# Designing a minibinder against an HTH arsR-type domain-containing protein

The target is an HTH arsR-type domain-containing protein.

Target sequence: MIPSEWSGTSGIFVALGDEQRQRILLSFEPDERMHITQIVAASTLSRSAVNHHLKVLRDSGVLQSEKVGKEVYFWINKEVMQDALTKVLNYIDTQI

Starting binder: SESEAERLLREMRRALRRGDHRAFLRYFLRALENDDMTREDRFERWRLLPRFGPSLQAALAARQ

A model of the two together, with the target as the first chain:
């Protein structure tokens, strides 16, 4: 099993292993913040399916969200991915 | 000529074929910071990362 310090990294790999979630990420331009209605409009999936996928992506850390008034906005969280993958890289460099 | 984005993706695919996990991660992290990737390049980047996880897990399991 992957070392415990990689638990967040394991979630990233699982979240990105689904083609529909990959396509959702494709709808984001660099540094773009998107409301769920915009994401649904760019997708062939139902709103409920998109919401499910967004929850998976957010729980993994791939997406971050913020509530602004009554709206929830999402964006790609490059920093979390960088941190998680750097930990994996450091492990490989020190243990292999 | 080949763009940096295209080169990074090529090297990432090569690293996966070779099982060179160190190289893959180094190139992926650089690709993550590359703001000039086309939509198609970004899609390929996202598609390649899920292949890395199982490849690394298999290599770690083999060492046990």
């Amino acid at each position: 099993m992957i070392p415990s310090e990689w638990s967040g990294t394991s979630g990233i790999f699982v979240a990105l292993g689904d083609e529909q979630r990959q396509r959702i990420l494709l709808s984001f331009e660099p540094d773009e913040r998107m409301h769920i209605t915009q994401i649904v409009a760019a997708s062939t999936l139902s709103r409920s399916a998109v919401n499910h996928h967004l929850k998976v992506l957010r729980d993994s850390g791939v997406l971050q969200s913020e509530k602004v008034g009554k709206e929830v906005y999402f964006w790609i969280n490059k920093e979390v991915m960088q941190d998680a993958l750097t930990k994996v890289l450091n492990y490989i460099d020190t243990q292999i | 000529s080949e763009s940096e984005a295209e080169r990074l993706l090529r090297e990432m695919r090569r690293a996966l074929r070779r099982g060179d996990h160190r190289a893959f991660l180094r190139y992926f992290l650089r690709a993550l910071e590359n703001d000039d990737m086309t939509r198609e390049d970004r899609f390929e980047r996202w598609r390649l990362l899920p292949r890395f996880g199982p490849s690394l897990q298999a290599a770690l399991a083999a060492r046990q």

Every verdict on binding rests on the interface in a predicted structure, so structures and outcomes alike are computed, not measured.

1. Binder Trp46, in helix 3, rests against target Leu16, Leu25, Ile76 and Met81. Which direction does predicted binding move with Trp46→Leu? Nowhere; it stays about flat, and the starting design remains the running best. Leucine keeps only Leu16 and Leu25, and the contacts do not explain why losing the others costs so little.

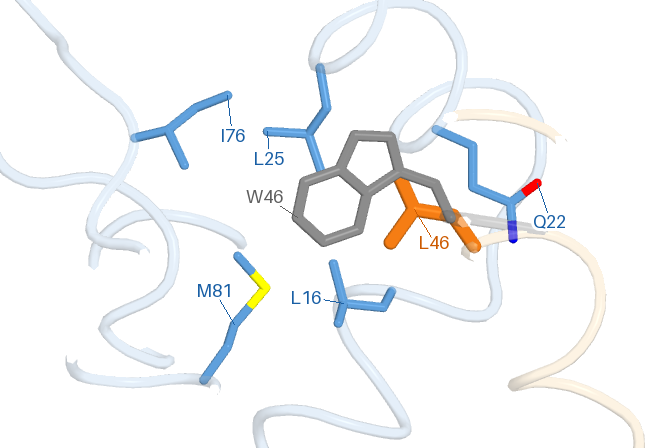
Trp46→Leu, with the old side chain gray, the new one orange, and target Leu16, Gln22, Leu25, Ile76 and Met81 blue. Only one of the repeated predictions is pictured each time, with dashes for its possible hydrogen bonds; only those that persist from model to model count as bonds in the text.

2. Binder Leu56, further along helix 3, touches target Trp6 and Ile92. Does Leu56→Phe improve binding, or is it a liability? It improves predicted binding and is carried forward. The ring keeps those partners and adds target Val88, Tyr91 and Ile96, probably covering this hydrophobic patch more fully. Target Trp6 also trades binder Leu60 for Phe52 and Gln57.

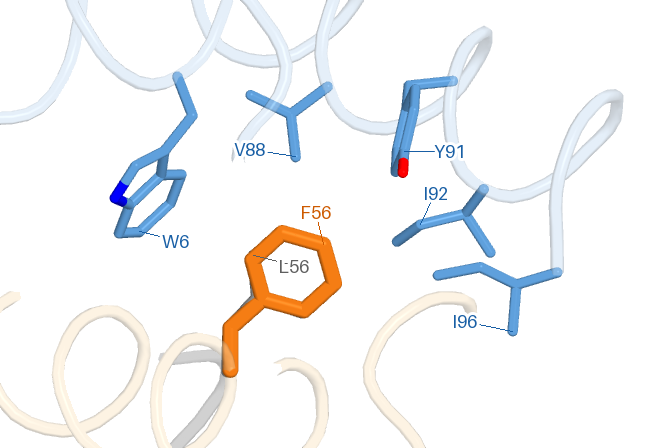
Leu56→Phe with target Trp6, Val88, Tyr91, Ile92 and Ile96.

3. Binder Gly53, in helix 3, only grazes target Trp6 and Phe13. Does Gly53→Ala weaken the interaction? No, the modelled interaction tightens, and the edit joins the running best. The added methyl group meets Phe13. It likely fills a small gap, and alanine may also steady the helix.

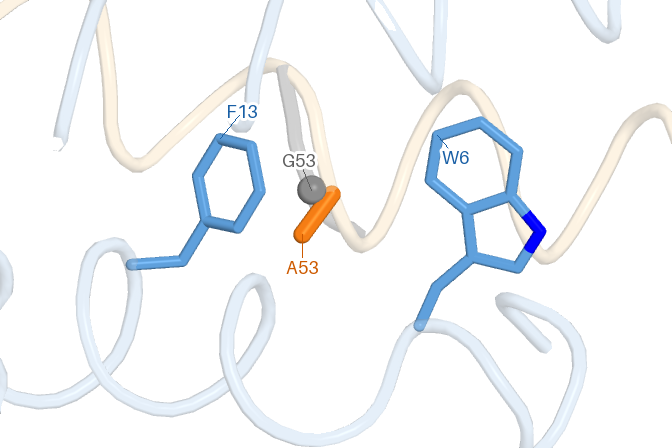
Gly53→Ala beside target Trp6 and Phe13.

4. Binder Pro50, in helix 3, sits against target Leu16 and Gly17. How does Pro50→Val change binding? It sharply erodes predicted binding, so proline stays. Valine touches target Gln22 instead, and contacts with target Arg23, Met81 and Tyr91 are lost elsewhere. The branched side chain may fit poorly where the compact ring sat, shifting the binder.

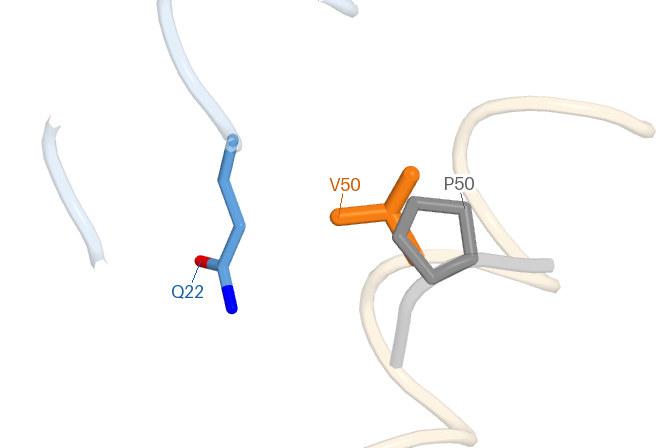
Pro50→Val near target Gln22, with the old binder laid onto the new pose.

5. Binder Gly19 lies in a loop and makes no lasting contact with the target. Which direction does predicted binding move with Gly19→Arg? It holds roughly level, and the edit is not kept. Arginine finds no steady partner either, which is probably why the added charge matters little.

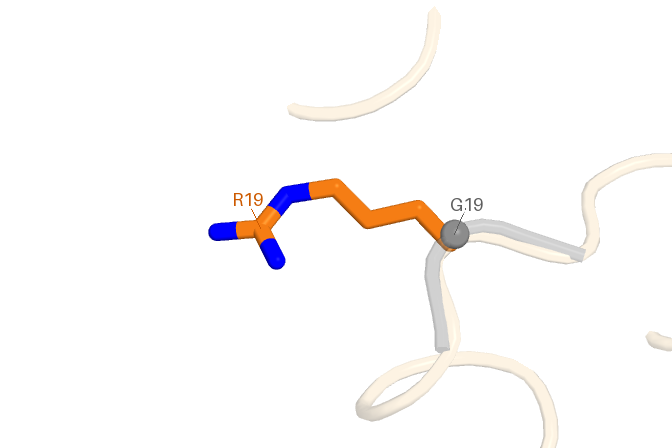
Gly19→Arg, with no target residue close enough to draw.

6. Binder Glu33, in helix 2, forms a hydrogen bond with target Gln82. Does Glu33→Asp improve binding, or is it a liability? Neither; the prediction is neutral, and glutamate stays. The shorter aspartate hardly reaches Gln82, while binder Arg39 gains a salt bridge to target Glu29. The hydrogen bond may be worth little, or its loss may be offset.

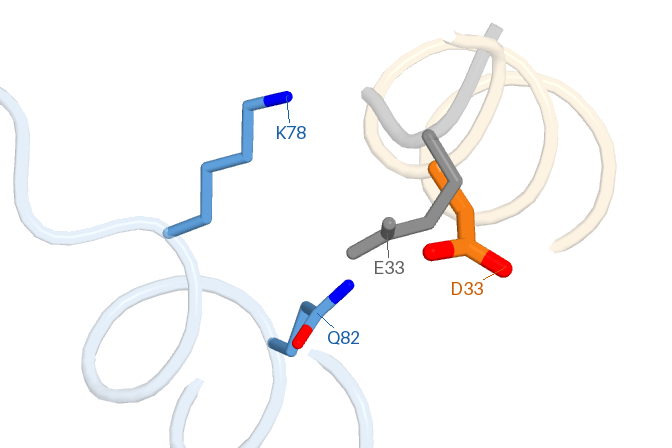
Glu33→Asp near target Lys78 and Gln82.

7. In the running best, binder Trp46 lies among target Leu16, Gln22, Leu25, Ile76 and Met81. Does Trp46→Arg weaken the interaction? Yes, it greatly weakens the predicted interaction and is dropped. This candidate cannot be placed reliably on the target. A likely cause is the cost of burying a charge in a mostly hydrophobic pocket.

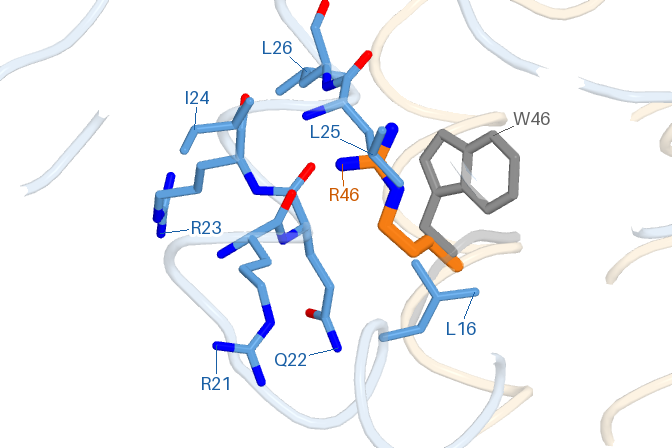
Trp46→Arg laid onto the earlier design's pose, among target residues including Leu16, Gln22, Leu25 and Leu26.

8. Binder Arg39, early in helix 3, leans on target Leu26. What does Arg39→Met do to binding? It severely erodes predicted binding, and arginine is retained. No dependable binding pose emerges. Methionine ought to suit a leucine neighbor, so that contact does not explain the loss; arginine's charge may matter, with target Glu29 nearby.

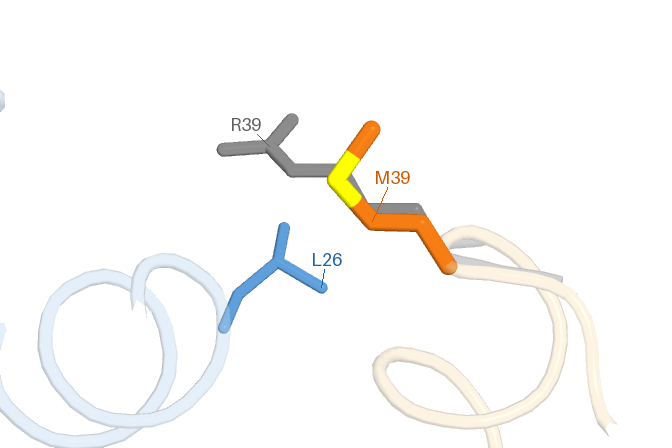
Arg39→Met beside target Leu26.

9. Binder His21, in helix 2, just brushes target Ile92. Which direction does predicted binding move with His21→Met? Downward, so the running best is unchanged. Methionine settles against target Ile92 and Ile96, and binder Asp35 gains a salt bridge to target Lys78. These additions look favorable and leave the decline unexplained.

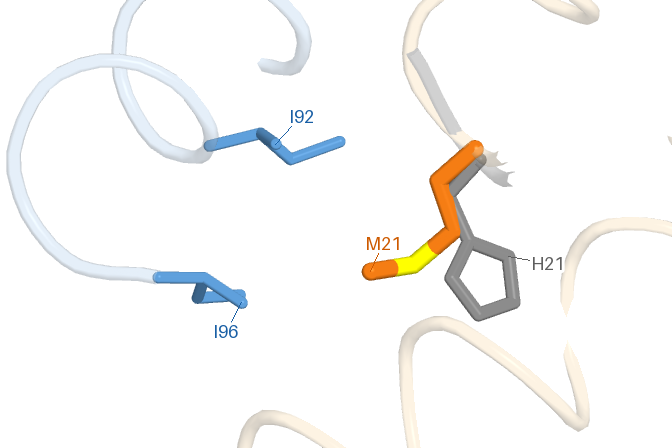
His21→Met with target Ile92 and Ile96.

10. Binder Pro50 presses its ring against target Leu16 and Gly17. Does Pro50→Gly improve binding, or is it a liability? It is predicted to be a major liability and is discarded. Glycine only skims target Leu16, Gly17 and Gln22, while binder Leu49 loses target Phe13 and binder Phe56 loses target Tyr91. Together with the valine result, this suggests that the site favors proline's particular shape and rigidity.

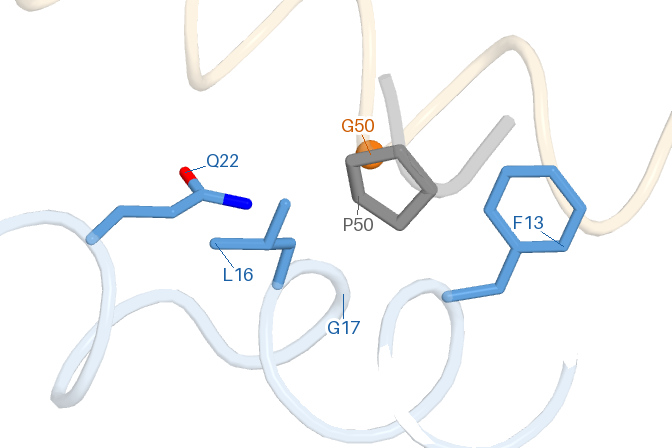
Pro50→Gly with target Phe13, Leu16, Gly17 and Gln22.

11. Binder Leu49, in helix 3, contacts target Phe13 and Leu16. Does Leu49→Phe weaken the interaction? Yes, the computed interaction is far weaker, and leucine stays. The ring keeps those partners and adds target Leu85, but binder Trp46, Pro50 and Phe56 lose target Ile76, Leu16 and Tyr91, respectively. The extra bulk seems to pry its neighbors away.

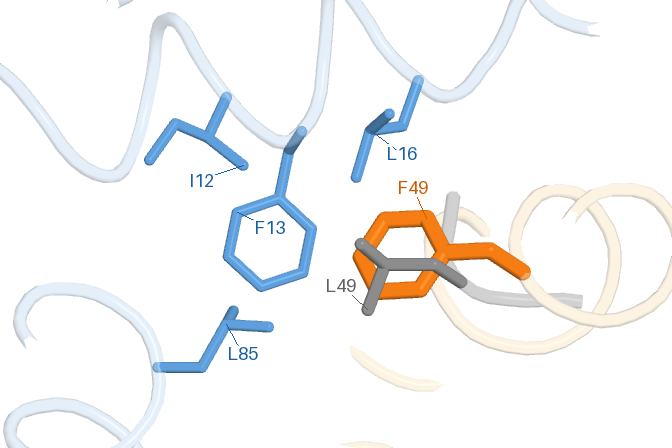
Leu49→Phe among target Ile12, Phe13, Leu16 and Leu85.

12. Binder Trp46 spans target Leu16, Gln22, Leu25, Ile76 and Met81. How does Trp46→Phe change binding? It erodes predicted binding heavily and is not adopted. The smaller ring loses Gln22 and Ile76. Size alone cannot explain this, since the still smaller leucine is tolerated in the starting design. Side-chain shape, or the edits adopted since then, may make the difference.

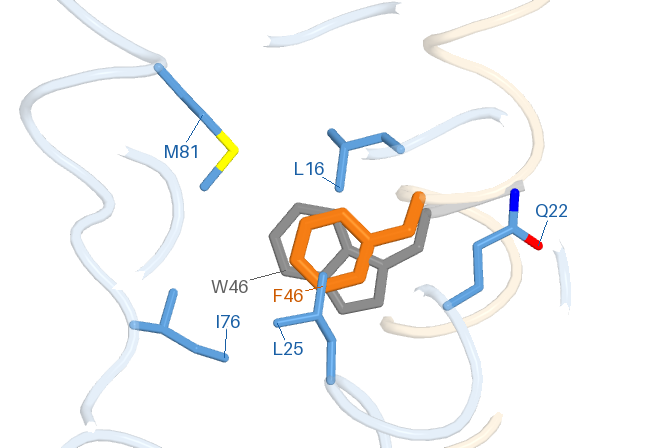
Trp46→Phe with target Leu16, Gln22, Leu25, Ile76 and Met81.

13. Binder Leu32, in helix 2, touches target Lys78, Met81 and Gln82, with a backbone hydrogen bond to Lys78. Which direction does predicted binding move with Leu32→Phe? Essentially nowhere, so leucine remains. Phenylalanine meets the same residues without the hydrogen bond, suggesting that there is room for a ring but little to gain from it.

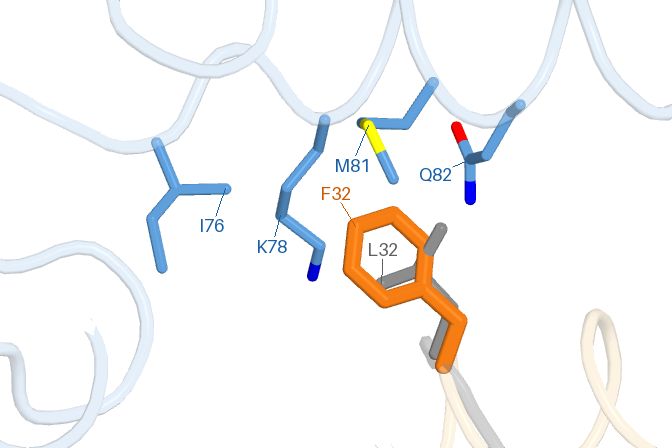
Leu32→Phe near target Ile76, Lys78, Met81 and Gln82.

14. Binder Arg26, in helix 2, lies against target Leu89. Does Arg26→Val improve binding, or is it a liability? Neither; it is predicted to be neutral and is set aside. Valine also reaches Leu89, so this contact probably needs only some nonpolar surface, which either side chain supplies.

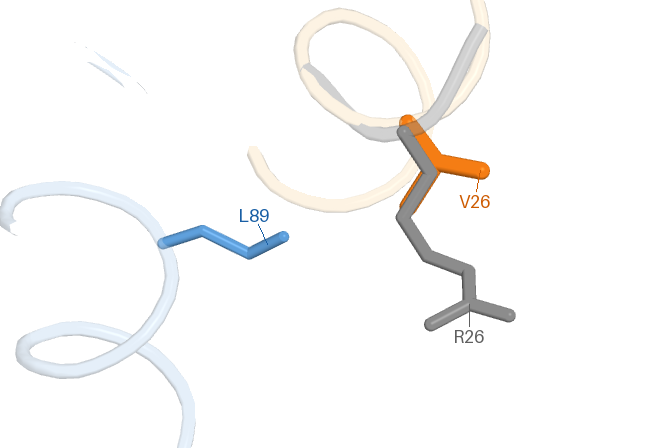
Arg26→Val beside target Leu89.

15. Binder Phe28, in helix 2, rests on target Leu85. Does Phe28→Ala weaken the interaction? No, the predicted interaction tightens, and this candidate becomes the running best. Alanine scarcely reaches Leu85, binder Leu32 and Leu49 lose packing with target Lys78 and Phe13, respectively, and binder Arg45 approaches the like-charged Lys78. These contacts do not explain the gain, though removing the ring might relieve crowding.

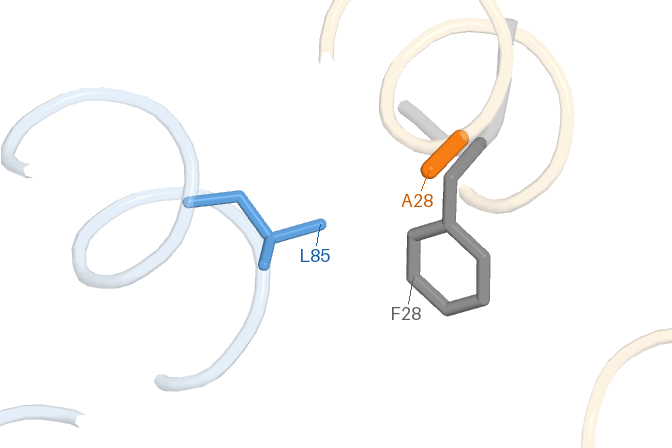
Phe28→Ala beside target Leu85.

16. Binder Arg22, in helix 2, touches target Leu89 and forms a salt bridge with target Asp93. What does Arg22→Asn do to binding? It leaves predicted binding about as is, and arginine stays. Asparagine keeps Leu89 and makes a hydrogen bond to Asp93, so a neutral polar partner appears sufficient here.

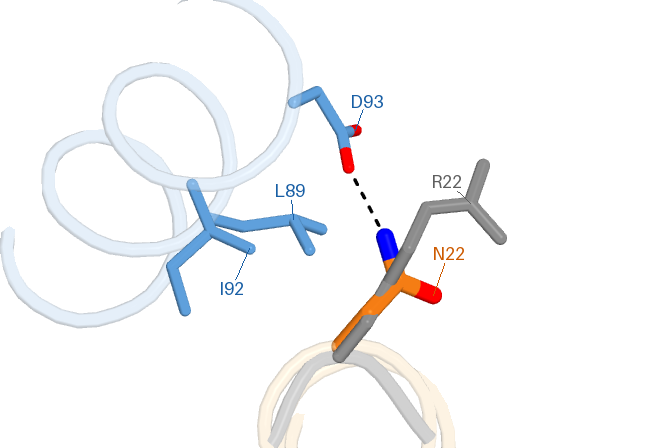
Arg22→Asn with target Leu89, Ile92 and Asp93.

17. Binder Arg39 still sits against target Leu26. Which direction does predicted binding move with Arg39→Trp? Steeply downward, and the edit is rejected. Tryptophan makes only glancing contact with target Leu26 and Glu29, and binder Leu32 loses its backbone hydrogen bond to target Lys78. As with methionine, a hydrophobic side chain seems unable to replace a long, positively charged one.

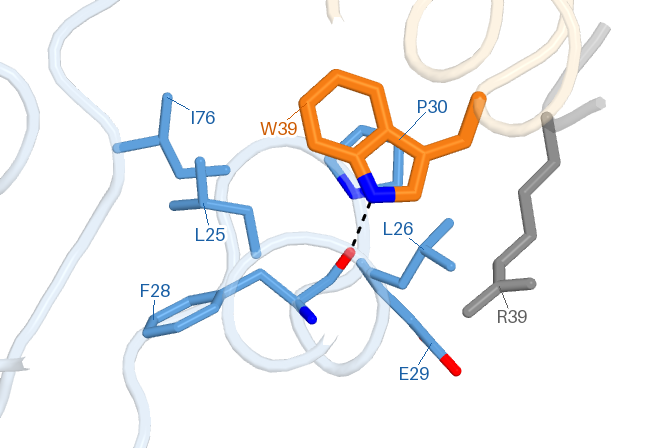
Arg39→Trp near target residues including Leu26, Glu29 and Pro30, with the old binder laid onto the new pose.

The overall best is candidate 15, Phe28→Ala/Gly53→Ala/Leu56→Phe. It is predicted to bind far better than the starting design, and its interface is modelled with confidence.

Final binder: SESEAERLLREMRRALRRGDHRAFLRYALRALENDDMTREDRFERWRLLPRFAPSFQAALAARQ

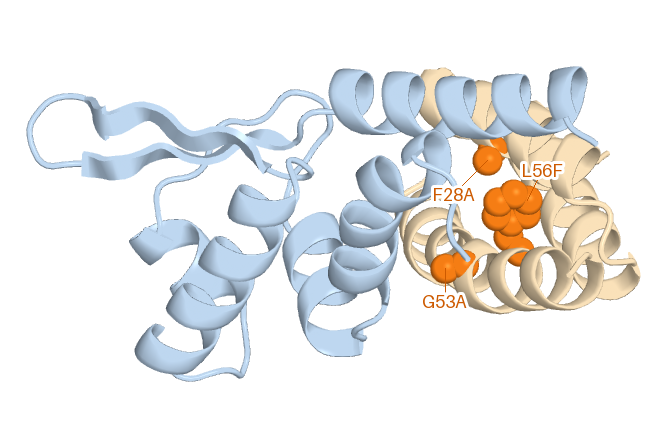
The final complex, with the target pale blue, the binder pale orange, and the side chains changed by Phe28→Ala/Gly53→Ala/Leu56→Phe as orange spheres.

The predictions favor a closely fitted hydrophobic face on binder helix 3. They favor keeping Trp46 in the pocket lined by target Leu16, Leu25, Ile76 and Met81, with Leu49 and Pro50 against target Leu16. Further along, they prefer a small alanine at binder position 53, beside target Trp6 and Phe13, and an aromatic ring at 56, reaching target Trp6, Val88, Tyr91 and Ile92. At binder position 39, near target Leu26 and Glu29, arginine does far better than either hydrophobic replacement.

Binder helix 2 lays Leu25, Leu29 and Leu32 along the target helix bearing Met81, Leu85 and Leu89, and it appears more forgiving. Binder positions 22, 26, 32 and 33 each tolerate the substitute tried, and position 28 favors alanine over phenylalanine.

On the binder, the predictions argue against arginine or phenylalanine at 46, a ring at 49, replacing Pro50, hydrophobic residues at 39 and methionine at 21. Added contacts alone are a poor guide, because a side chain that gains a partner can cost its neighbors theirs.